# Designing a helical binder for mannose-6-phosphate isomerase

A tyrosine, offering both an aromatic ring and a hydrogen-bonding hydroxyl, stands beside a patch of valines on the target, mannose-6-phosphate isomerase from Cyanobacteriota. A 63-residue minibinder lays two helices across the strands that carry them. All structures and binding effects described here come from computation rather than measurement.

Target: MPSLPPDRSHHPDQPTQRVLRPWGWFETLGEGPGYRVKRLQLEPGQRLSRQRHRHRCEHWVVVAGEGELEVEGSTVAAQPGTSLWIPLGAVHRAHAVGAGPLVIVEVQRGEILSEEDIERLADDYGR

Starting binder: GKLSPEEAARLYSALMRQPDKTLDRVAEVLRRDYGMEDEAEILAVLRPIYNALDEEAREIVAQ

Predicted complex (target, then binder):
């Protein structure tokens, strides 16, 4: 069961909503000039598309669960505390491998932080 | 990595200056949804997030 569906009702002190994706969901925790911070929850066995971005770099910090992170052809085991820098244009992917969800806090930095700034090189879900 | 007392103090000071409360929101999520009650554990997660947000700090840590 996904943790929660997107909540479109917006309370005054809750600026974020969960956005459902085939692999799980994400939630924007904050944003400002040149940055956006999201929480990603990948359900067990799921993985993000293998992807890259033209206008932003990213930093991933693993909060919960286990998995594998890929950056530029290198694979790093993911566990709570794992931190990974994703340079501008770097091909990357995350894969939830353990029995529970893999939870990542993703920091985006760039002048253009658009959800459309994505090139999917491989995708389990046909997007 | 483990934080030295000096690093923890700088990180705490930087967190208290965050105007959009993004790092406060992350800390709230860590406590609420993942059961992190130990301040040192929370700060160890927050440190790389802060470093990614603060370009000057990223350059220092990367050396």
């Amino acid at each position: 069961m996904p943790s929660l569906p997107p909540d479109r009702s917006h309370h005054p002190d809750q600026p974020t909503q969960r956005v459902l994706r085939p692999w799980g969901w994400f939630e924007t925790l904050g944003e400002g000039p040149g940055y956006r911070v999201k929480r990603l929850q990948l359900e067990p066995g799921q993985r993000l598309s293998r992807q890259r971005h033209r206008h932003r770099c990213e930093h991933w910090v693993v909060v919960a669960g286990e998995g594998e992170l890929e950056v530029e052809g290198s694979t790093v085991a993911a566990q709570p505390g794992t931190s990974l820098w994703i340079p501008l244009g770097a091909v990357h992917r995350a894969h939830a491998v353990g029995a529970g969800p893999l939870v990542i806090v993703e920091v985006q930095r760039g002048e253009i932080l658009s959800e459309e700034d994505i090139e999917r090189l491989a995708d389990d879900y046909g997007r | 990595g483990k934080l030295s007392p000096e690093e923890a103090a700088r990180l705490y000071s930087a967190l208290m200056r965050q105007p959009d409360k993004t790092l406060d929101r992350v800390a709230e999520v860590l406590r609420r949804d993942y059961g992190m009650e130990d301040e040192a554990e929370i700060l160890a997660v927050l440190r790389p997030i802060y470093n990614a947000l603060d370009e000057e700090a990223r350059e220092i840590v990367a050396q």

In binder helix 1, Asp20 hydrogen-bonds to that tyrosine, Tyr35, while Asp33 and Tyr34 engage target Arg39. Helix 2 covers target Val61, Val105 and Val107. Each trial makes replacements in the running best, initially the starting binder.

## 1. Does Q18Y/A52E help or hurt?

Result: It hurts predicted binding badly. Binder Gln18 has no stable contact, but Ala52 sits against target His59 and Val107, with a backbone hydrogen bond to Arg109. The variant has no reliable placement. Glutamate may be too large and polar for alanine's spot, though the two replacements cannot be separated.

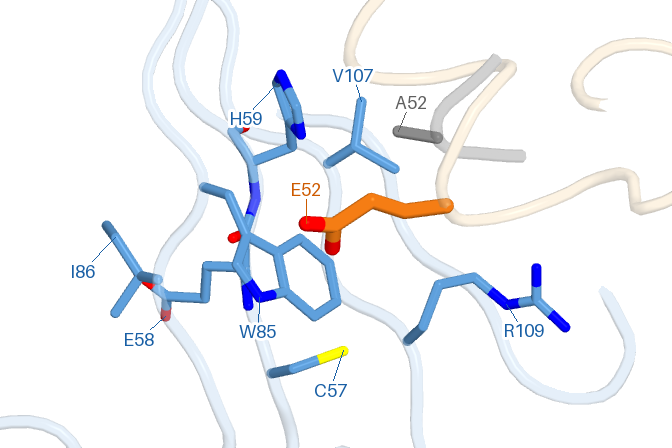
A52E near target His59, Val107 and Arg109, with the old side chain gray, the new one orange and target residues blue. Only one of the repeated predictions is pictured each time, with dashes for its possible hydrogen bonds; the text counts only contacts that most of the models share.

## 2. Does binding rise after D20W/I49W?

Result: No, it is predicted to fall sharply. Binder Asp20 bonds to target Tyr35, and Ile49 fits against the valine patch. With tryptophan at both positions, no convincing complex forms, perhaps because the large rings hold the helices off the sheet.

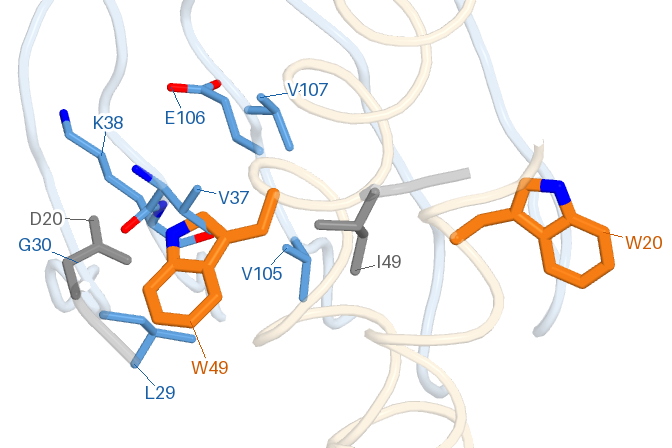
I49W and D20W near target Gly30, Val37, Val105 and Val107.

## 3. Does K21R/E56N favour binding or disfavour it?

Result: It favours modelled binding and becomes the running best. Binder position 21 has no lasting contact with either side chain. On helix 2, Asn56 rests against target Arg109, where Glu56 had no steady partner. That contact may explain the gain, but neither replacement is tested alone.

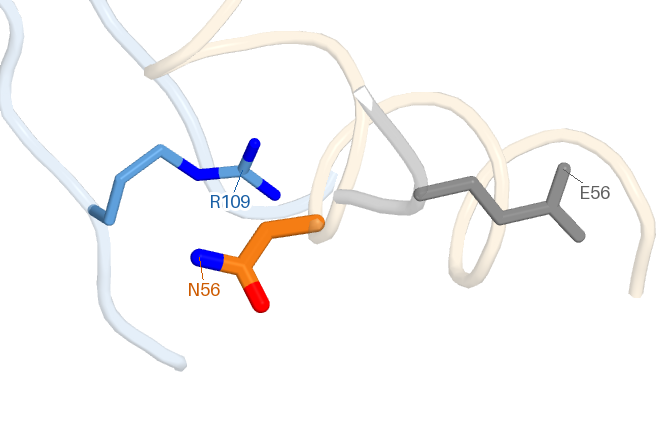
E56N beside target Arg109.

## 4. Is I60R likely to strengthen binding?

Result: No, it probably weakens it. Near the end of binder helix 2, arginine meets target Pro33 as isoleucine does, but binder Leu53 loses contact with target Val107. The long, charged side chain may disturb how the helix sits.

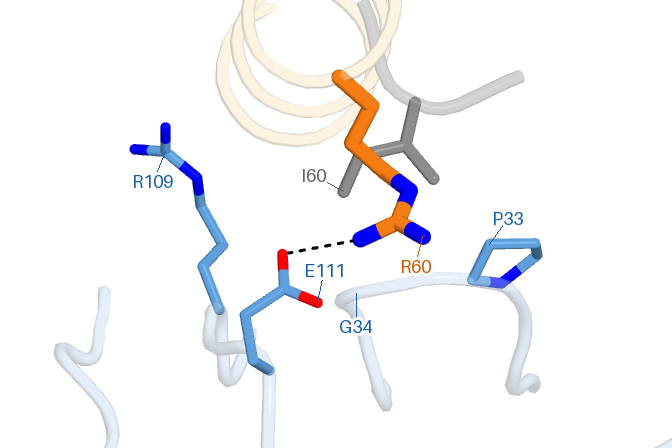
I60R near target Pro33, Gly34, Arg109 and Glu111.

## 5. Could I60V boost affinity for the target?

Result: No, predicted binding stays about level. The shorter valine gives up the contact with target Pro33, suggesting that this contact contributes little. The running best keeps Ile60.

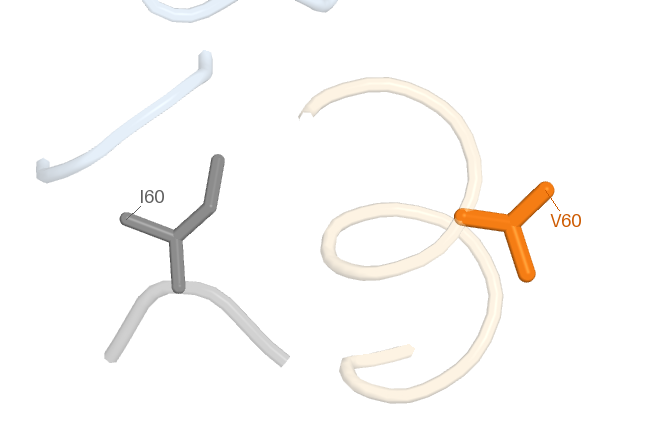
I60V, with no target residue close enough to be drawn.

## 6. Does T22I/Y34L/L53W help or hurt?

Result: It greatly hurts computed binding, leaving no dependable pose. Binder Thr22 touches target Gly30 and Val37, binder Tyr34 hydrogen-bonds to target Arg39, and binder Leu53 lies against target Tyr35, Val37 and Val107. Leucine lacks tyrosine's hydroxyl and the other replacements add bulk, so any could be responsible.

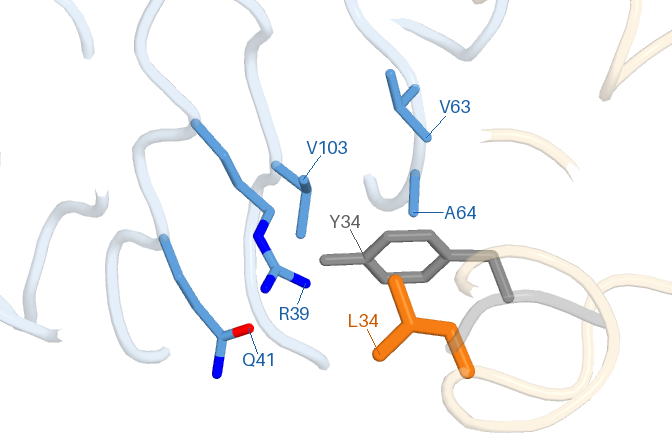
Y34L near target Arg39, Val63, Ala64 and Val103.

## 7. Does binding rise after S13D/Q18E/N56Q?

Result: No, it stays roughly flat in the prediction, and the running best is unchanged. Binder positions 13 and 18 find no steady partner before or after. Gln56 keeps asparagine's contact with target Arg109, consistent with either neutral amide fitting there.

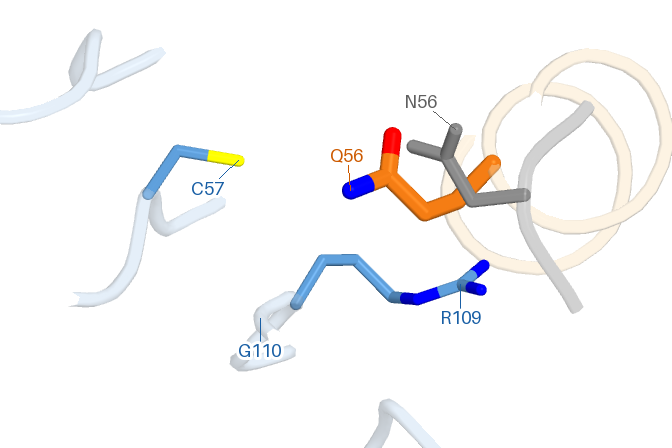
N56Q near target Cys57, Arg109 and Gly110.

## 8. Does D20G/L30V favour binding or disfavour it?

Result: It strongly disfavours predicted binding, and the binder's placement becomes uncertain. Glycine removes the Asp20 side chain that meets target Tyr35, while valine shortens the one resting on target Val63. Both could also destabilise helix 1.

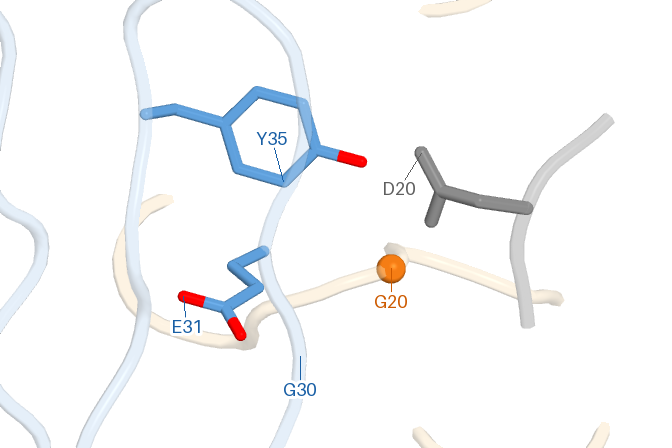
D20G near target Gly30, Glu31 and Tyr35.

## 9. Is L30S likely to strengthen binding?

Result: No, it is expected to weaken it severely. Binder Leu30 makes a hydrophobic contact with target Val63, and this replacement alone leaves no credible pose. Small, polar serine probably cannot fill leucine's space.

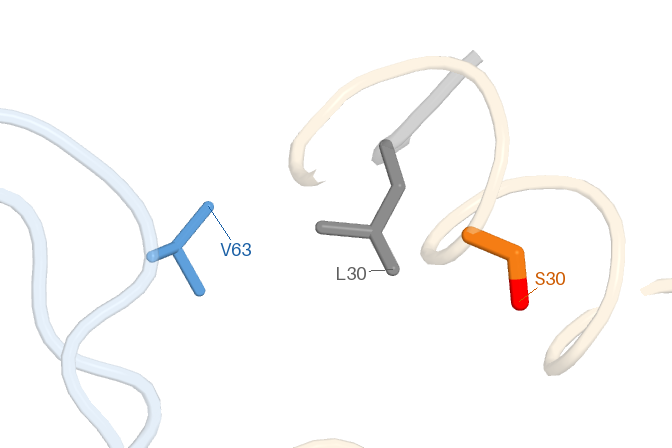
L30S beside target Val63.

## 10. Could I49M/L53F/I60V boost affinity?

Result: No, modelled affinity drops steeply, with no settled pose. Binder Ile49 covers target Val105 and Val107, and binder Leu53 covers target Tyr35, Val37 and Val107. Since I60V alone is about neutral, suspicion falls on methionine and phenylalanine, which remain hydrophobic but change shape.

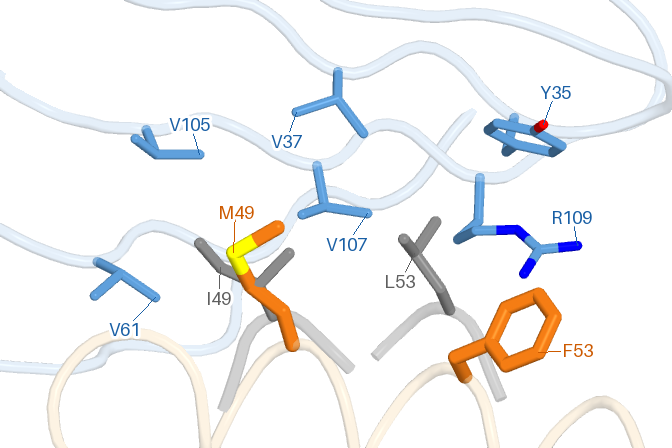
I49M and L53F near target Tyr35, Val37, Val105 and Val107.

## 11. Does V29D/I60T help or hurt?

Result: It hurts predicted binding heavily. Binder Val29 leans on target Arg39, and binder Ile60 on target Pro33. Aspartate could in principle pair with arginine, yet no reliable complex emerges. Losing nonpolar packing may outweigh any charge attraction.

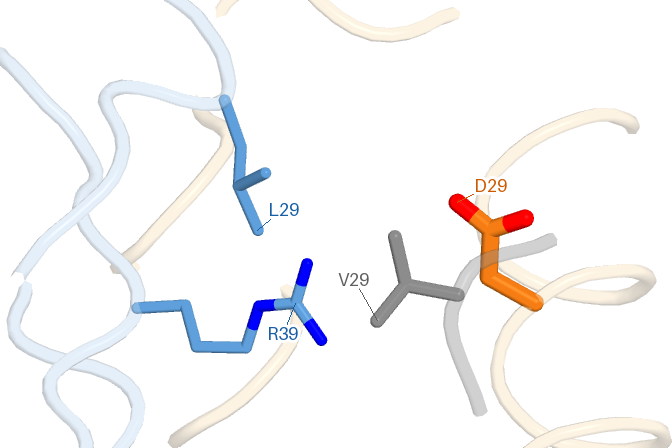
V29D near target Leu29 and Arg39.

## 12. Does binding rise after L30V?

Result: No, computed binding falls a long way, and the pose becomes unreliable. Valine is hydrophobic but shorter than leucine, so it may fail to reach target Val63. This replacement alone could account for the loss in trial 8.

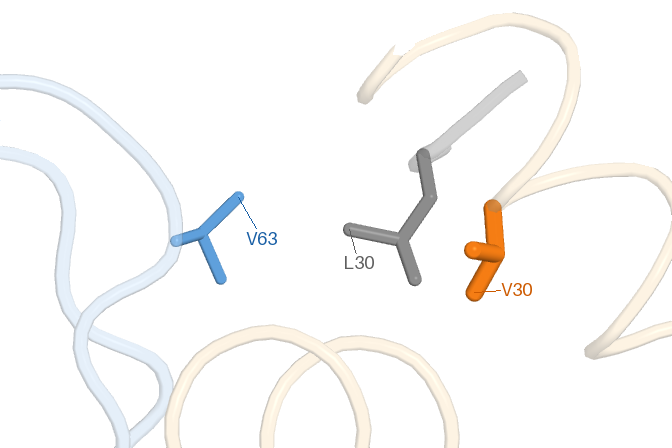
L30V beside target Val63.

## 13. Does R25I/M36Q/A57I favour binding or disfavour it?

Result: It strongly disfavours modelled binding. Binder Arg25 lies along target Leu29, the binder's loop residue Met36 grazes target Val63, and binder Ala57 has no stable contact. The variant cannot be placed with confidence, and these contacts do not single out a cause.

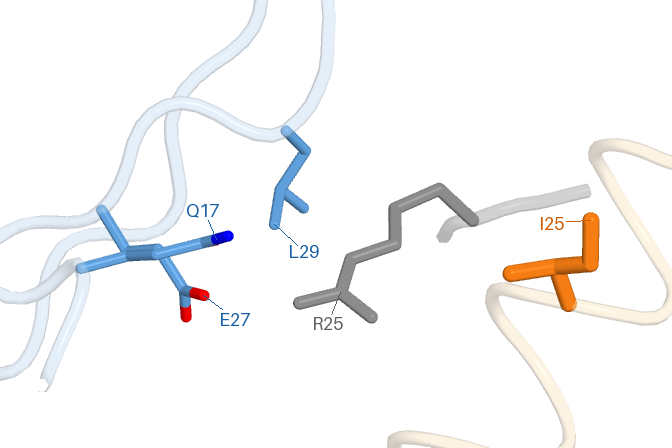
R25I near target Gln17, Glu27 and Leu29.

## 14. Is Q18R likely to strengthen binding?

Result: Yes, predicted binding improves, and this becomes the running best. Where glutamine had no steady contact, binder Arg18 brushes target Tyr35, and the binder shifts. So light a touch hardly explains the gain, though the repositioning may contribute.

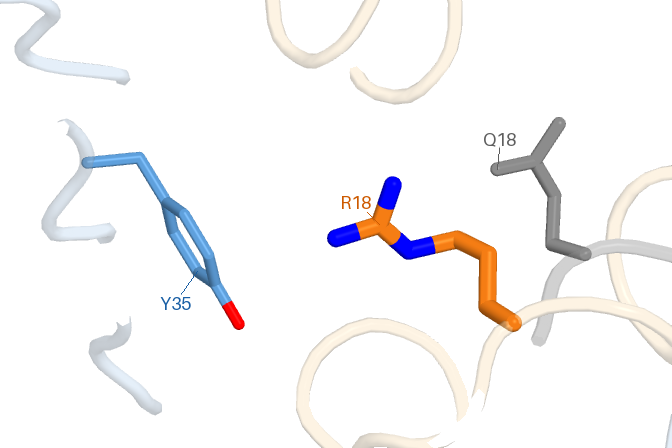
Q18R beside target Tyr35.

## 15. Could L30I/L43K boost affinity?

Result: No, it greatly reduces predicted affinity and leaves no trustworthy pose. Binder Leu43 has no regular target contact, whereas Leu30 meets target Val63. Isoleucine branches near the backbone, like valine, and may fit as poorly, although lysine could also disturb helix 2.

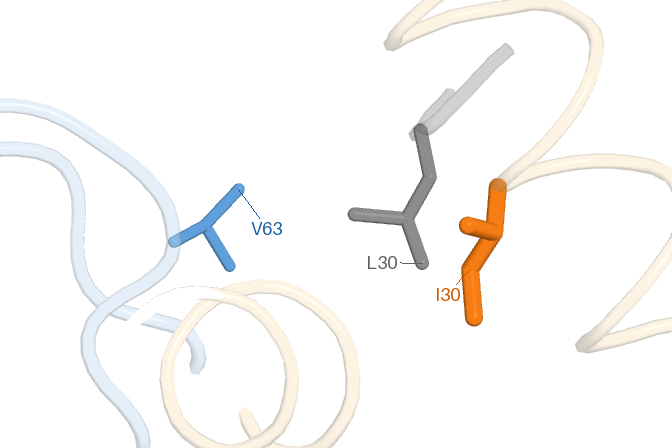
L30I beside target Val63.

## 16. Does T22V help or hurt?

Result: Neither, by prediction. Valine keeps threonine's contacts with target Gly30 and Val37 and adds Tyr35 as the pose moves. Their similar shapes may matter more here than the hydroxyl. The running best retains Thr22.

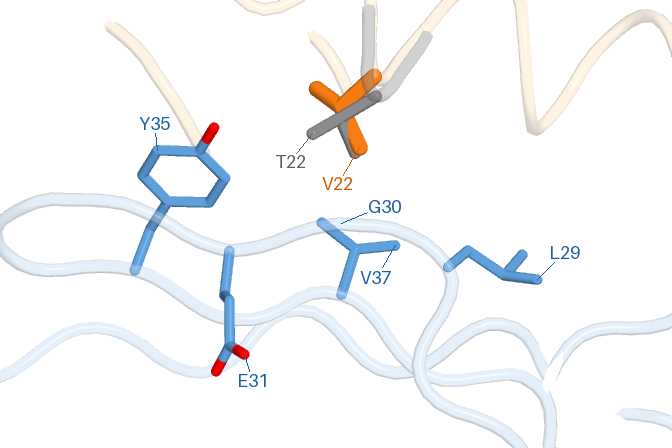
T22V near target Gly30, Tyr35 and Val37.

## 17. Does binding rise after R25M/E39L?

Result: No, modelled binding falls sharply. The binder moves, its residue 25 trades target Leu29 for Gly81, and its Tyr34 leaves target Val63. Binder position 39 has no steady contact either way. Losing arginine's charge near target Glu27 may matter, but is not tested alone.

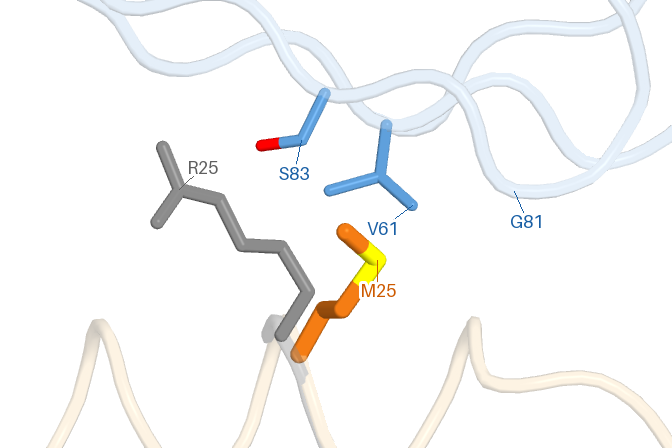
R25M near target Val61, Gly81 and Ser83.

## 18. Does Y12G/D24E/E39Y favour binding or disfavour it?

Result: It disfavours predicted binding. The pose shifts, but none of these binder positions holds the target before or after, so direct contacts do not explain the loss. Glycine may loosen helix 1.

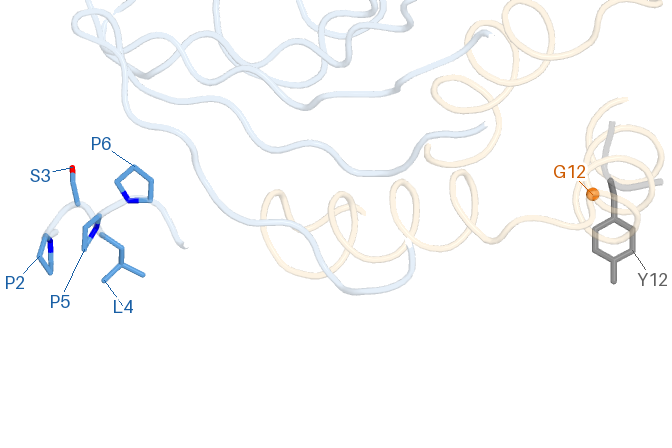
Y12G near target Pro2, Ser3, Leu4, Pro5 and Pro6.

## 19. Is P19A/E55A/E59R likely to strengthen binding?

Result: Yes, the predicted gain is large, making this the running best. Three binder positions without steady contacts acquire them: Arg59 forms a salt bridge with target Glu111, while Ala19 and Ala55 lightly touch target Tyr35 and Arg109, respectively.

As the binder resettles, its Thr22 takes over from Asp20 in hydrogen-bonding to target Tyr35, and its Leu15 reaches target Pro33. Binder Ile49 and Leu53 release target Val61 and Val107, respectively. The new charge pair and the removal of a helix proline are both plausible contributors, but neither is isolated.

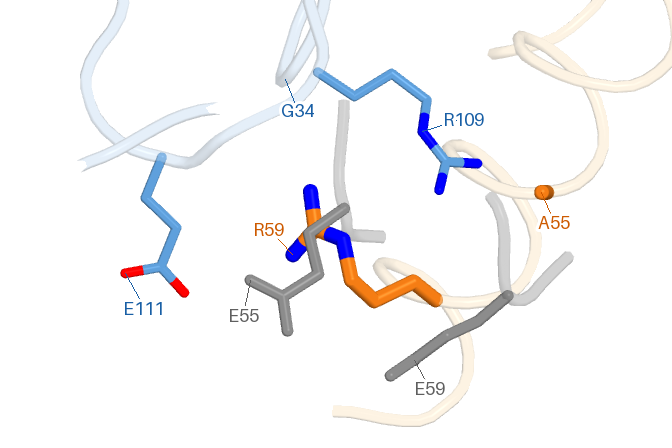
E59R and E55A near target Gly34, Arg109 and Glu111.

## What this target wants from a binder

The best design comes from trial 19 and carries Q18R/P19A/K21R/E55A/E56N/E59R. It is predicted to bind far better than the start, with a confidently modelled interface.

Final binder: GKLSPEEAARLYSALMRRADRTLDRVAEVLRRDYGMEDEAEILAVLRPIYNALDANARRIVAQ

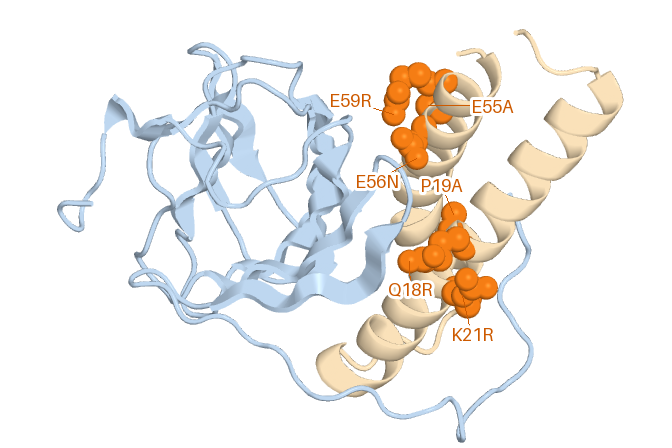
The final complex, with the target pale blue, the binder pale orange and side chains that differ from the start as orange spheres.

The predictions favour a closely fitted hydrophobic centre: binder Leu30 on target Val63, binder Ile49 on target Val105 and Val107, a small binder Ala52 beside target His59, and binder Leu53 against target Tyr35. The evidence is clearest for Leu30, where serine and valine each cause a large loss alone.

Around that centre, they favour complementary polar groups. Binder Asp33 and Tyr34 hold target Arg39, binder Arg25 and Arg59 pair with target Glu27 and Glu111, and a neutral amide at binder position 56 lies against target Arg109. Near target Tyr35, the binder is suited by a compact side chain at position 22 and by Arg18, which in the final pose hydrogen-bonds to the backbone of target Glu31.

The predictions argue against shortening binder Leu30 or putting arginine at position 60. Less certainly, because the replacements come in groups, they also discourage enlarging the central side chains, making nonpolar contacts polar, removing binder Arg25 and placing glycine in helix 1.